A phenylalanine in a surface loop, with an aspartate and serines close by, marks this site on the peptidase M10 serralysin C-terminal domain-containing protein of Brevundimonas sp. Leaf363. The binder is an antibody Fv. Every structure and binding effect here comes from calculation, not experiment.

The target, possibly one domain of the protein, is: MTGKASSDTFVFTSTADSTVADSDRITDLNDTSDKIDFRQIDGDVNTAGVQGFTIVDSFSGHAGELVLSYDAGTDITSLTVDVNGDGQADMLVRLNGEHESFDRFLFGGG

The starting design is: VH: EVQLVESGGGLVQPGGSLRLSCAASGFTLSNYETHWVRQAPGKGLEWVASIDLDRDITSYADSVKGRFTISADTSKNTAYLQMNSLRAEDTAVYYCARNDRRKGVKGYMAYWGQGTLVTVSS VL: DIQMTQSPSSLSASVGDRVTITCRASQSVITKLAWYQQKPGKAPKLLIYSASNLQSGVPSRFSGSRSGTDFTLTISSLQPEDFATYYCQQSFVVPFTFGQGTKVEIK

Predicted starting complex, target first:
């Protein structure tokens, strides 16, 4: 997915939109003006309703966690989530460039 | 200068208890994750426990869960590992370590203490 | 738990050699992989984080790379101070796990 120069919102409606095996790529994410919209993605499939996510450094085995990891060798930041608490990535989005401090998410549940 | 200094190791019989301390200087402990990692003589590294004071989360390796408790006293800038029901296989050098909180280094152990030896033997 | 398998368990090399150490994760850890160096009687030292990111103060002869669940540490021209044991570690999910180590010895 490629946004435009001013301000974009990148919308994902389910974990199936960007799987580990077939992940989407955002080529031009701007940390100060753009947003990533996960409001339609339930952060905890084991709880009724739609829950949000917490940005964490490492999965702890709790659902509703989101990890960002920048690899300088590829110049790609990997965005992953755990929605069922099994400590495995349930979704993968690749962001061109360094975005580990990105926090402009829109989350459900709140 | 960032420093971590472990203490409290020693010889203890199986079933016994010890409390290890990790005194931090040059930084405020509550701003970082603290980890305990152990190394049995002649063996590799094994993660033991972590504490994330910002999120009030503790985590433990299965091998120590229920027997060890990680904690911190922020007024003393010190982390602790309370080790109960010790077994011979707990014999190791115990290191405390801290993440870097820099971009891309979170959850990695960037700073380490010198280690303290725990020997569990009859 | 994610198993981290290093290869080889030991190797002998000469100063100036190119040394390659591999680490395989039993499942995806994305890029959440670190490499540490440990000398006898000393604490480990972080070399590489997030698969290929060089820690500050680490010489540029050290590099890391990833292909899927296979990770590689390379020392492009081995120096006398590089004889040590090297460990990989995943930090993707608790419990964090280390490889068994690779000892690099003087030939």
């Amino acid at each position: 997915m490629t946004g435009k120069a001013s301000s974009d919102t990148f919308v994902f409606t389910s974990t199936a939109d960007s799987t580990v095996a077939d992940s989407d790529r955002i080529t031009d994410l701007n940390d100060t003006s753009d947003k990533i919209d996960f409001r339609q993605i339930d952060g905890d499939v084991n709880t009724a309703g739609v829950q949000g996510f917490t940005i964490v450094d490492s999965f702890s085995g709790h659902a509703g966690e989101l990890v960002l990891s920048y690899d300088a060798g590829t110049d790609i930041t990997s965005l992953t989530v755990d929605v069922n608490g099994d400590g495995q990535a349930d979704m993968l989005v690749r962001l061109n460039g360094e975005h580990e401090s990105f926090d402009r998410f829109l989350f459900g549940g709140g | 200068e960032v420093q971590l200094v472990e203490s409290g190791g020693g010889l203890v019989q199986p079933g016994g208890s010890l409390r290890l301390s990790c005194a931090a200087s040059g930084f405020t402990l509550s701003n970082y994750e603290t980890h305990w990692v152990r190394q049995a003589p002649g063996k590799g590294l094994e993660w033991v426990a972590s504490i994330d004071l910002d999120r009030d989360i503790t985590s433990y390796a299965d091998s120590v869960k229920g027997r060890f408790t990680i904690s911190a006293d922020t007024s003393k800038n010190t982390a602790y590992l309370q080790m109960n029901s010790l077994r011979a296989e707990d014999t190791a050098v115990y290191y405390c370590a801290r993440n870097d909180r820099r971009k891309g280094v979170k959850g990695y152990m960037a700073y380490w203490g010198q280690g303290t030896l725990v020997t569990v033997s009859s | 738990d994610i198993q981290m398998t290093q290869s080889p368990s030991s190797l002998s090399a000469s100063v100036g050699d190119r040394v390659t150490i591999t680490c395989r994760a039993s499942q995806s850890v994305i890029t959440k992989l670190a490499w540490y160096q440990q000398k006898p009687g000393k604490a480990p030292k972080l070399l590489i984080y997030s698969a290929s990111n060089l820690q500050s103060g680490v010489p540029s002869r050290f590099s890391g790379s990833r292909s899927g669940t296979d990770f590689t540490l390379t020392i492009s021209s081995l120096q006398p101070e590089d004889f040590a044991t090297y460990y990989c570690q995943q930090s993707f999910v608790v419990p964090f796990t280390f490889g068994q180590g690779t000892k690099v010895e003087i030939k």

H: and L: mark the binder's heavy and light chains, each numbered sequentially, and unprefixed residues are the target's. Each round mutates the working design, the best so far, and only improvements carry forward.

Q: In CDR-L3, L:S91 makes a backbone hydrogen bond to S58, while L:F92 pairs its backbone with that of F59 and packs against F59 and A89. True or false: L:S91->Y with L:F92->V would favor binding.

A: False; the pair is predicted to disfavor it strongly, and no reliable pose emerges. Tyrosine may crowd the loop, or valine may cover F59 poorly, but the two effects cannot be separated.

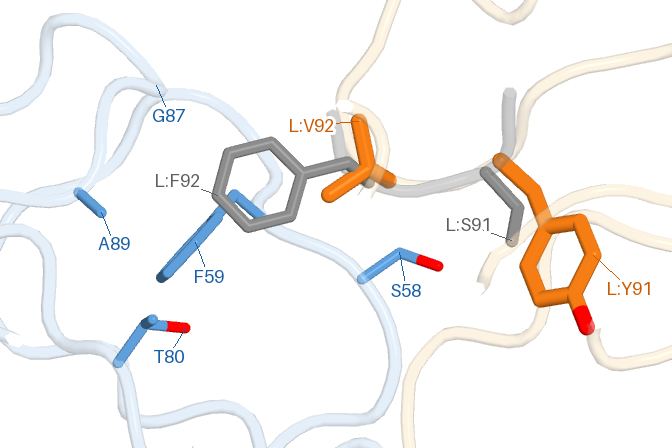
L:S91->Y and L:F92->V near S58, F59 and A89, with old side chains gray, new ones orange and target residues blue. Each close-up shows one of several predicted models, with close polar atoms joined by dashes; only those that persist from model to model count as bonds in the text.

Q: L:N53 in CDR-L2 hydrogen-bonds to the backbone of Y70 and A72 and rests against A72. Which binds more strongly, L:N53->Y or the working design?

A: The working design, by a wide predicted margin. The variant cannot be placed with confidence, perhaps because a large ring does not fit so close to the target's backbone.

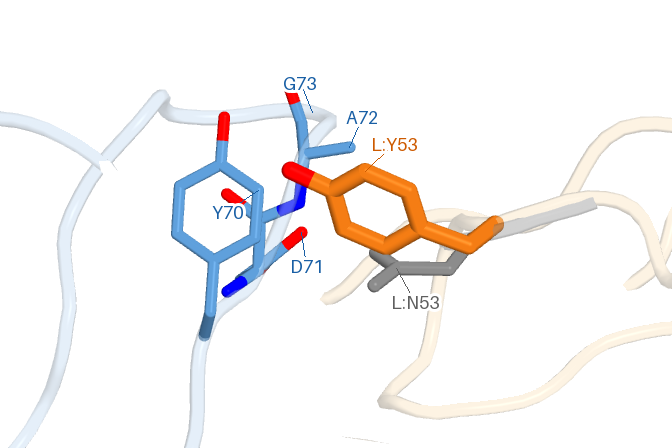
L:N53->Y, laid onto the earlier pose, beside Y70, D71 and A72.

Q: L:S50 in CDR-L2 only grazes S69, Y70, D71 and E100. Is L:S50->G an upgrade?

A: No, it is a large predicted downgrade, with no dependable pose. Such faint contacts do not explain this, though glycine might loosen the loop.

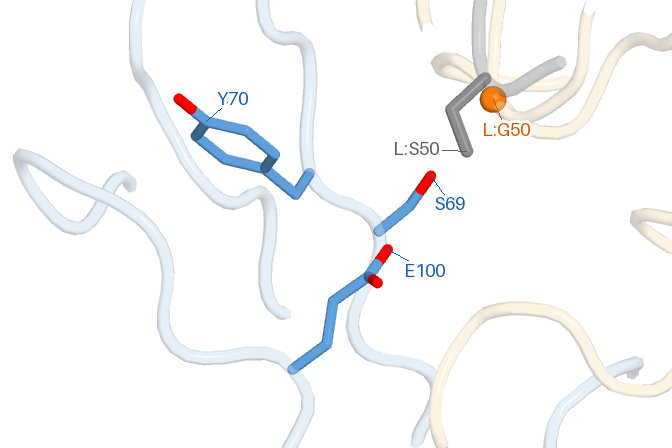
L:S50->G near S69, Y70 and E100.

Q: H:K106 in CDR-H3 leans on D57. L:V94 in CDR-L3 pairs backbones with F59 and touches S60. Would H:K106->G with L:V94->K compromise the binder's hold?

A: Unlikely; the hold is predicted to tighten, and both mutations enter the working design. H:G106 and H:G104 now make backbone hydrogen bonds to D57, and L:K94 keeps the pairing with F59. H:K103 loses a salt bridge to E98, and H:G104 its bond to E100. CDR-H3 seems to shift toward D57, though this round cannot credit either mutation alone.

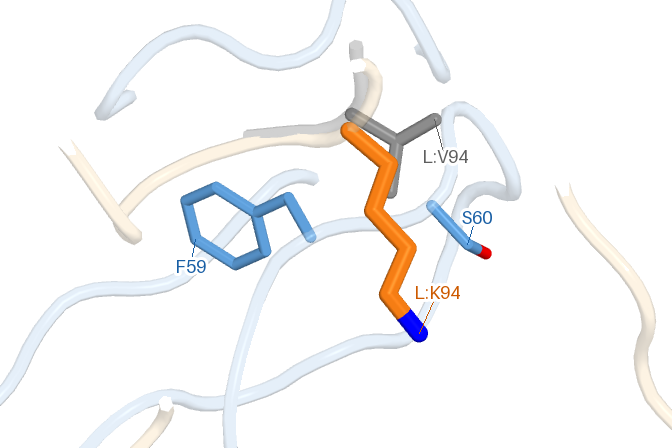
L:V94->K beside F59 and S60.

Q: H:R101 in CDR-H3 has no lasting contact with the target. With H:R101->I, would the complex be more or less stable?

A: Less stable, in the model. Isoleucine makes no lasting contact either, so the contacts offer no explanation. Arginine may support the loop or complement the acidic surface from a distance.

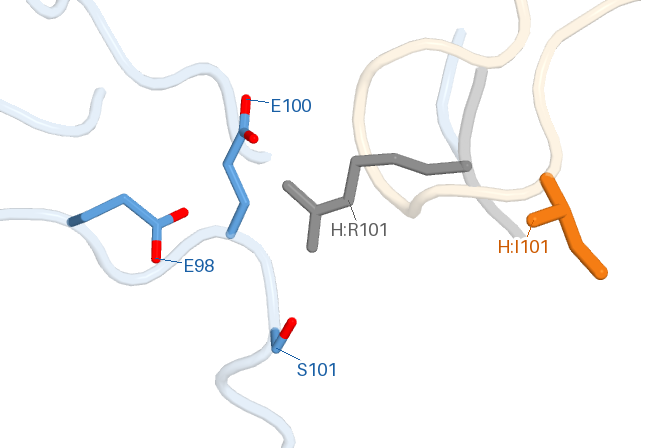
H:R101->I with E98, E100 and S101.

Q: L:N53 still lies against A72, bonded to the backbone there and at Y70. Would L:N53->D make the binder better?

A: Probably not; predicted binding looks unchanged, so asparagine stays. Aspartate disengages, and L:S52 loses its bonds to D71 and G73, while H:R55, H:I57 and L:I30 gain packing on E65, H62 and S69. The asparagine's bonds thus seem dispensable, which suggests that tyrosine's problem was bulk.

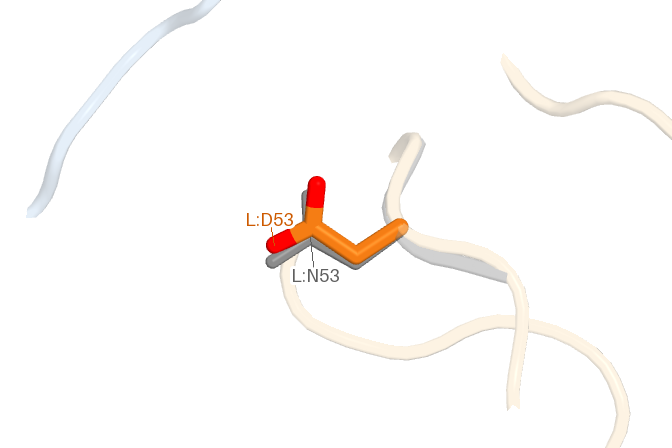
L:N53->D, with the old binder laid onto the new pose and no target residue close enough to draw.

Q: H:R55 in CDR-H2 packs against V56 and forms a salt bridge with E65. True or false: H:R55->F would favor binding.

A: False; it is predicted to disfavor binding heavily. The ring settles on T54 instead, which apparently cannot make up for the lost charge pair.

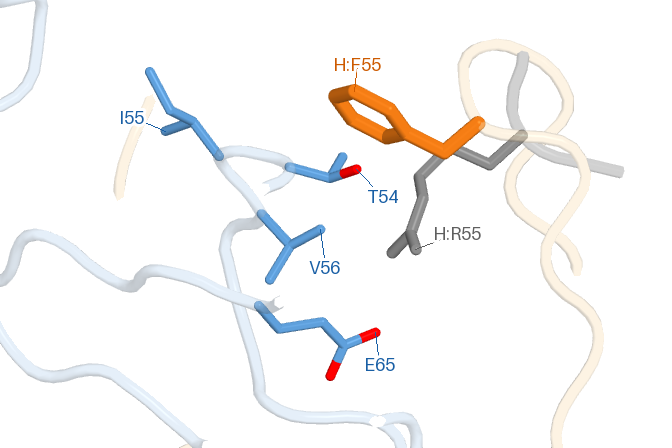
H:R55->F among T54, V56 and E65.

Q: H:K103 in CDR-H3 just brushes D57, and L:S52 in CDR-L2 hydrogen-bonds to D71 and the G73 backbone. How does H:K103->N with L:S52->H rank against the working design?

A: The working design is expected to bind more strongly. H:N103 only skims I55, V56 and D57, and L:H52 keeps just the D71 bond. H:G106 and L:N53 lose their hydrogen bonds, and the gains, including a salt bridge from L:R66 to D71, seem not to compensate. Either mutation could be responsible.

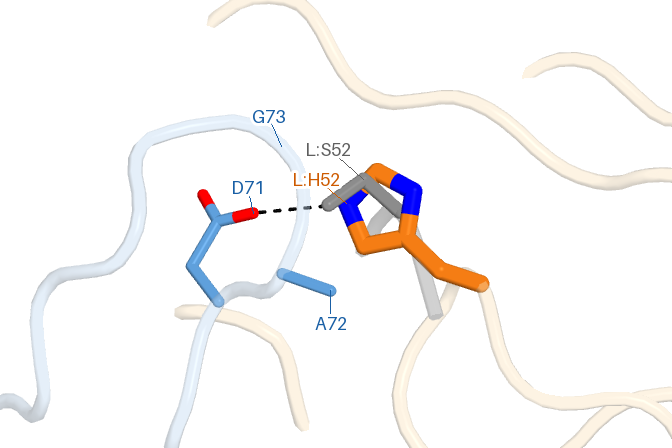
L:S52->H near D71, A72 and G73.

Q: L:K32 in CDR-L1 hydrogen-bonds to the D57 backbone and lies against S69. Is L:K32->Y an upgrade?

A: No, the model shows a steep downgrade and no trustworthy pose. A slender, positive side chain probably reaches the backbone carbonyl in a way that a rigid ring cannot.

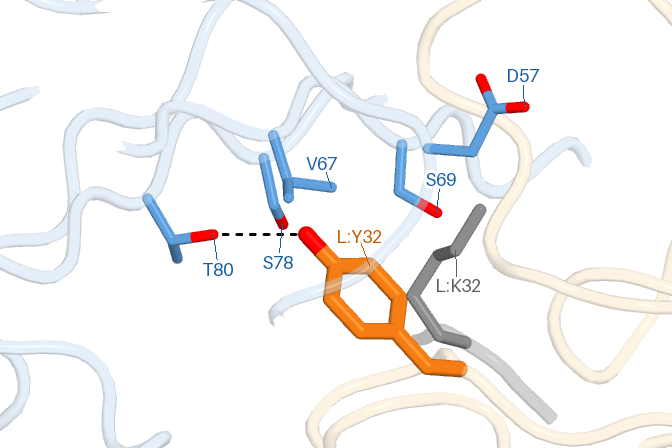
L:K32->Y near D57, V67 and S69.

Q: H:G104 in CDR-H3 makes a backbone hydrogen bond to D57. Would H:G104->D compromise the hold?

A: Yes, and the predicted loss is large. Aspartate packs against E100 and bonds to it through the backbone, putting like charges close together, while H:G106 lets go of D57. Repulsion and the loss of glycine's flexibility may both contribute.

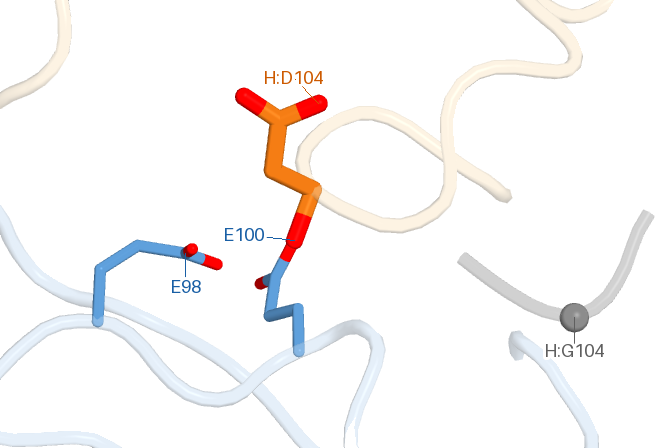
H:G104->D near E98 and E100, with the old binder laid onto the new pose.

Q: H:T34 in CDR-H1 makes no persistent target contact. Would H:T34->I leave the complex more or less stable?

A: More stable, by prediction, so it joins the working design. Isoleucine also stays off the target, leaving the gain unexplained by contacts. Better packing inside the heavy domain is one possibility.

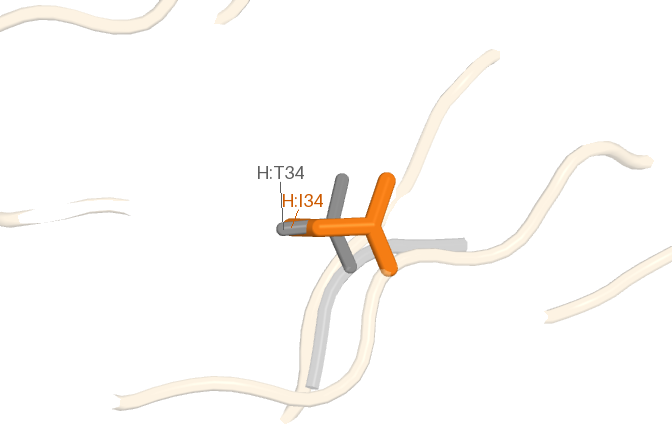
H:T34->I, with no target residue close enough to draw.

Q: H:R55 lies on T54 and V56 and pairs with E65, while L:V93 in CDR-L3 touches F59 and G87. Would H:R55->S with L:V93->L make the binder better?

A: Probably not; predicted binding looks worse. Serine loses hold of the target. Leucine keeps valine's contacts and adds S60, and L:Q27 gains a bond to the G87 backbone. The missing salt bridge is a plausible cause, as with phenylalanine, but leucine's own effect is unknown.

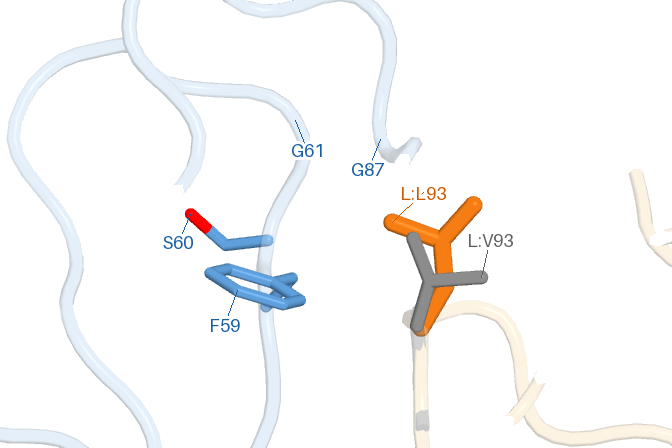
L:V93->L beside F59, S60 and G87.

Q: H:G106 hydrogen-bonds to D57 through its backbone. True or false: restoring lysine with H:G106->K would favor binding.

A: False; it is predicted to disfavor binding, although lysine keeps that bond and adds packing on D57. The contacts do not account for this, but glycine may suit the loop's shape. This single reversal suggests that glycine contributed to the earlier paired gain.

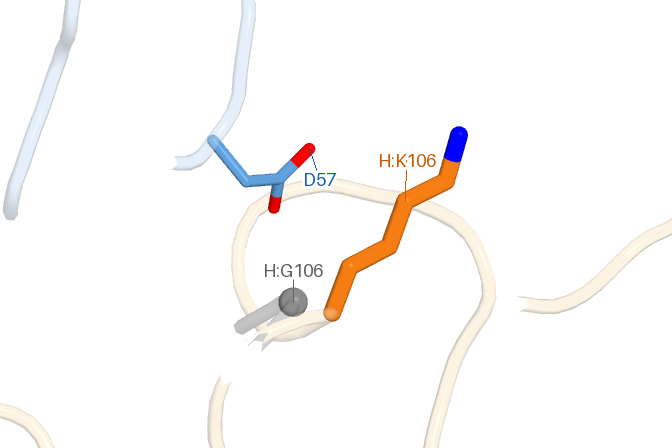
H:G106->K beside D57.

Q: L:I30 in CDR-L1 makes only glancing contact with S69, S78 and T80. Which binds more strongly, L:I30->F or the working design?

A: The variant appears stronger in the model and becomes the working design. Its ring packs on S78, T80 and L92, probably covering strand surface that isoleucine hardly reaches. L:Q27 gains a bond to Q88, H:R55 packs on E65, and L:T31 trades its S69 bond for the Y70 backbone. The bonds from H:G104 to D57 and L:S52 to D71 are lost.

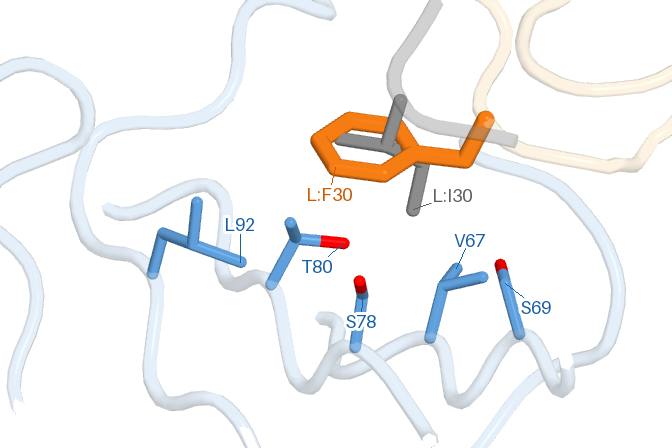
L:I30->F beside S78, T80 and L92.

Q: L:K32 now bonds to the backbone of both D57 and L68 and packs on S69, while L:F96 in CDR-L3 rests on S58. Is L:K32->A with L:F96->D an upgrade?

A: No, it is a major predicted downgrade. Alanine scarcely reaches S69, and aspartate loses contact. The bonds from H:G106 to D57 and L:Q27 to Q88 disappear, though H:N99 and L:T31 gain bonds to D57 and S69. Losing lysine's anchor and swapping a ring for an acid could each be costly.

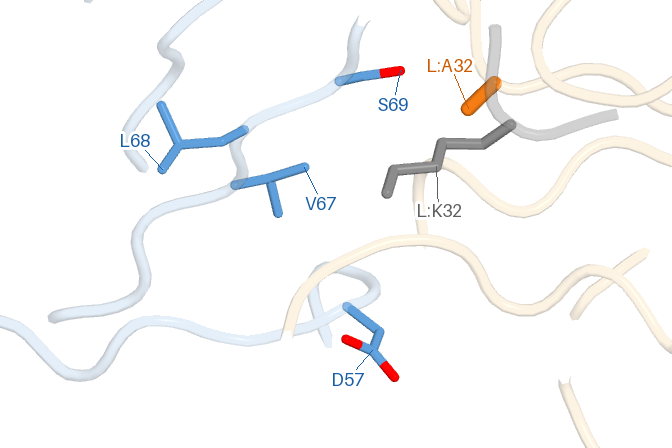
L:K32->A near D57, L68 and S69.

The best design carries H:T34->I, H:K106->G, L:I30->F and L:V94->K. It has a confidently modelled interface and is predicted to bind far better than the start.

Its sequence is: VH: EVQLVESGGGLVQPGGSLRLSCAASGFTLSNYEIHWVRQAPGKGLEWVASIDLDRDITSYADSVKGRFTISADTSKNTAYLQMNSLRAEDTAVYYCARNDRRKGVGGYMAYWGQGTLVTVSS VL: DIQMTQSPSSLSASVGDRVTITCRASQSVFTKLAWYQQKPGKAPKLLIYSASNLQSGVPSRFSGSRSGTDFTLTISSLQPEDFATYYCQQSFVKPFTFGQGTKVEIK

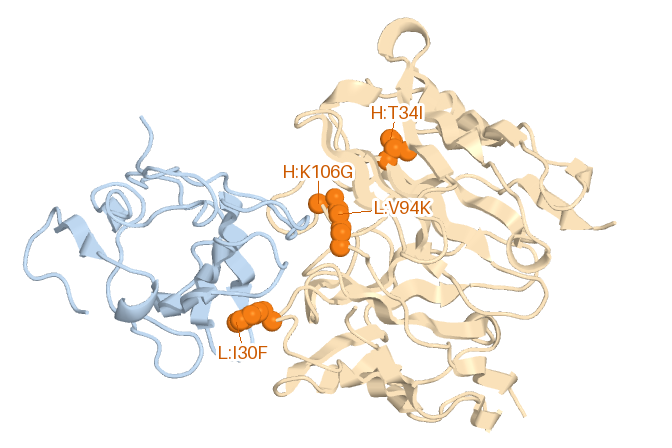
The final complex, with the target pale blue, the binder pale orange and side chains that differ from the start as orange spheres.

The predictions favor a binder that grips the loop from D57 to S60. L:F92 and L:K94 pair backbones with F59, L:V93 packs on it, and L:S91 and L:F96 meet S58. Around this core they favor lysine at L:32 for the D57 and L68 backbone, arginine at H:55 for E65, and an aromatic ring at L:30 over S78, T80 and L92. They also prefer glycine at H:104 and H:106 and, for less clear reasons, isoleucine at H:34, arginine at H:101 and serine at L:50.

They argue against tyrosine at L:32 or L:53, an acid at H:104, and remodelling L:91 and L:92 together. Charge appears to need precise placement, since arginine is favored opposite E65 while lysine at H:106 trails glycine even beside D57.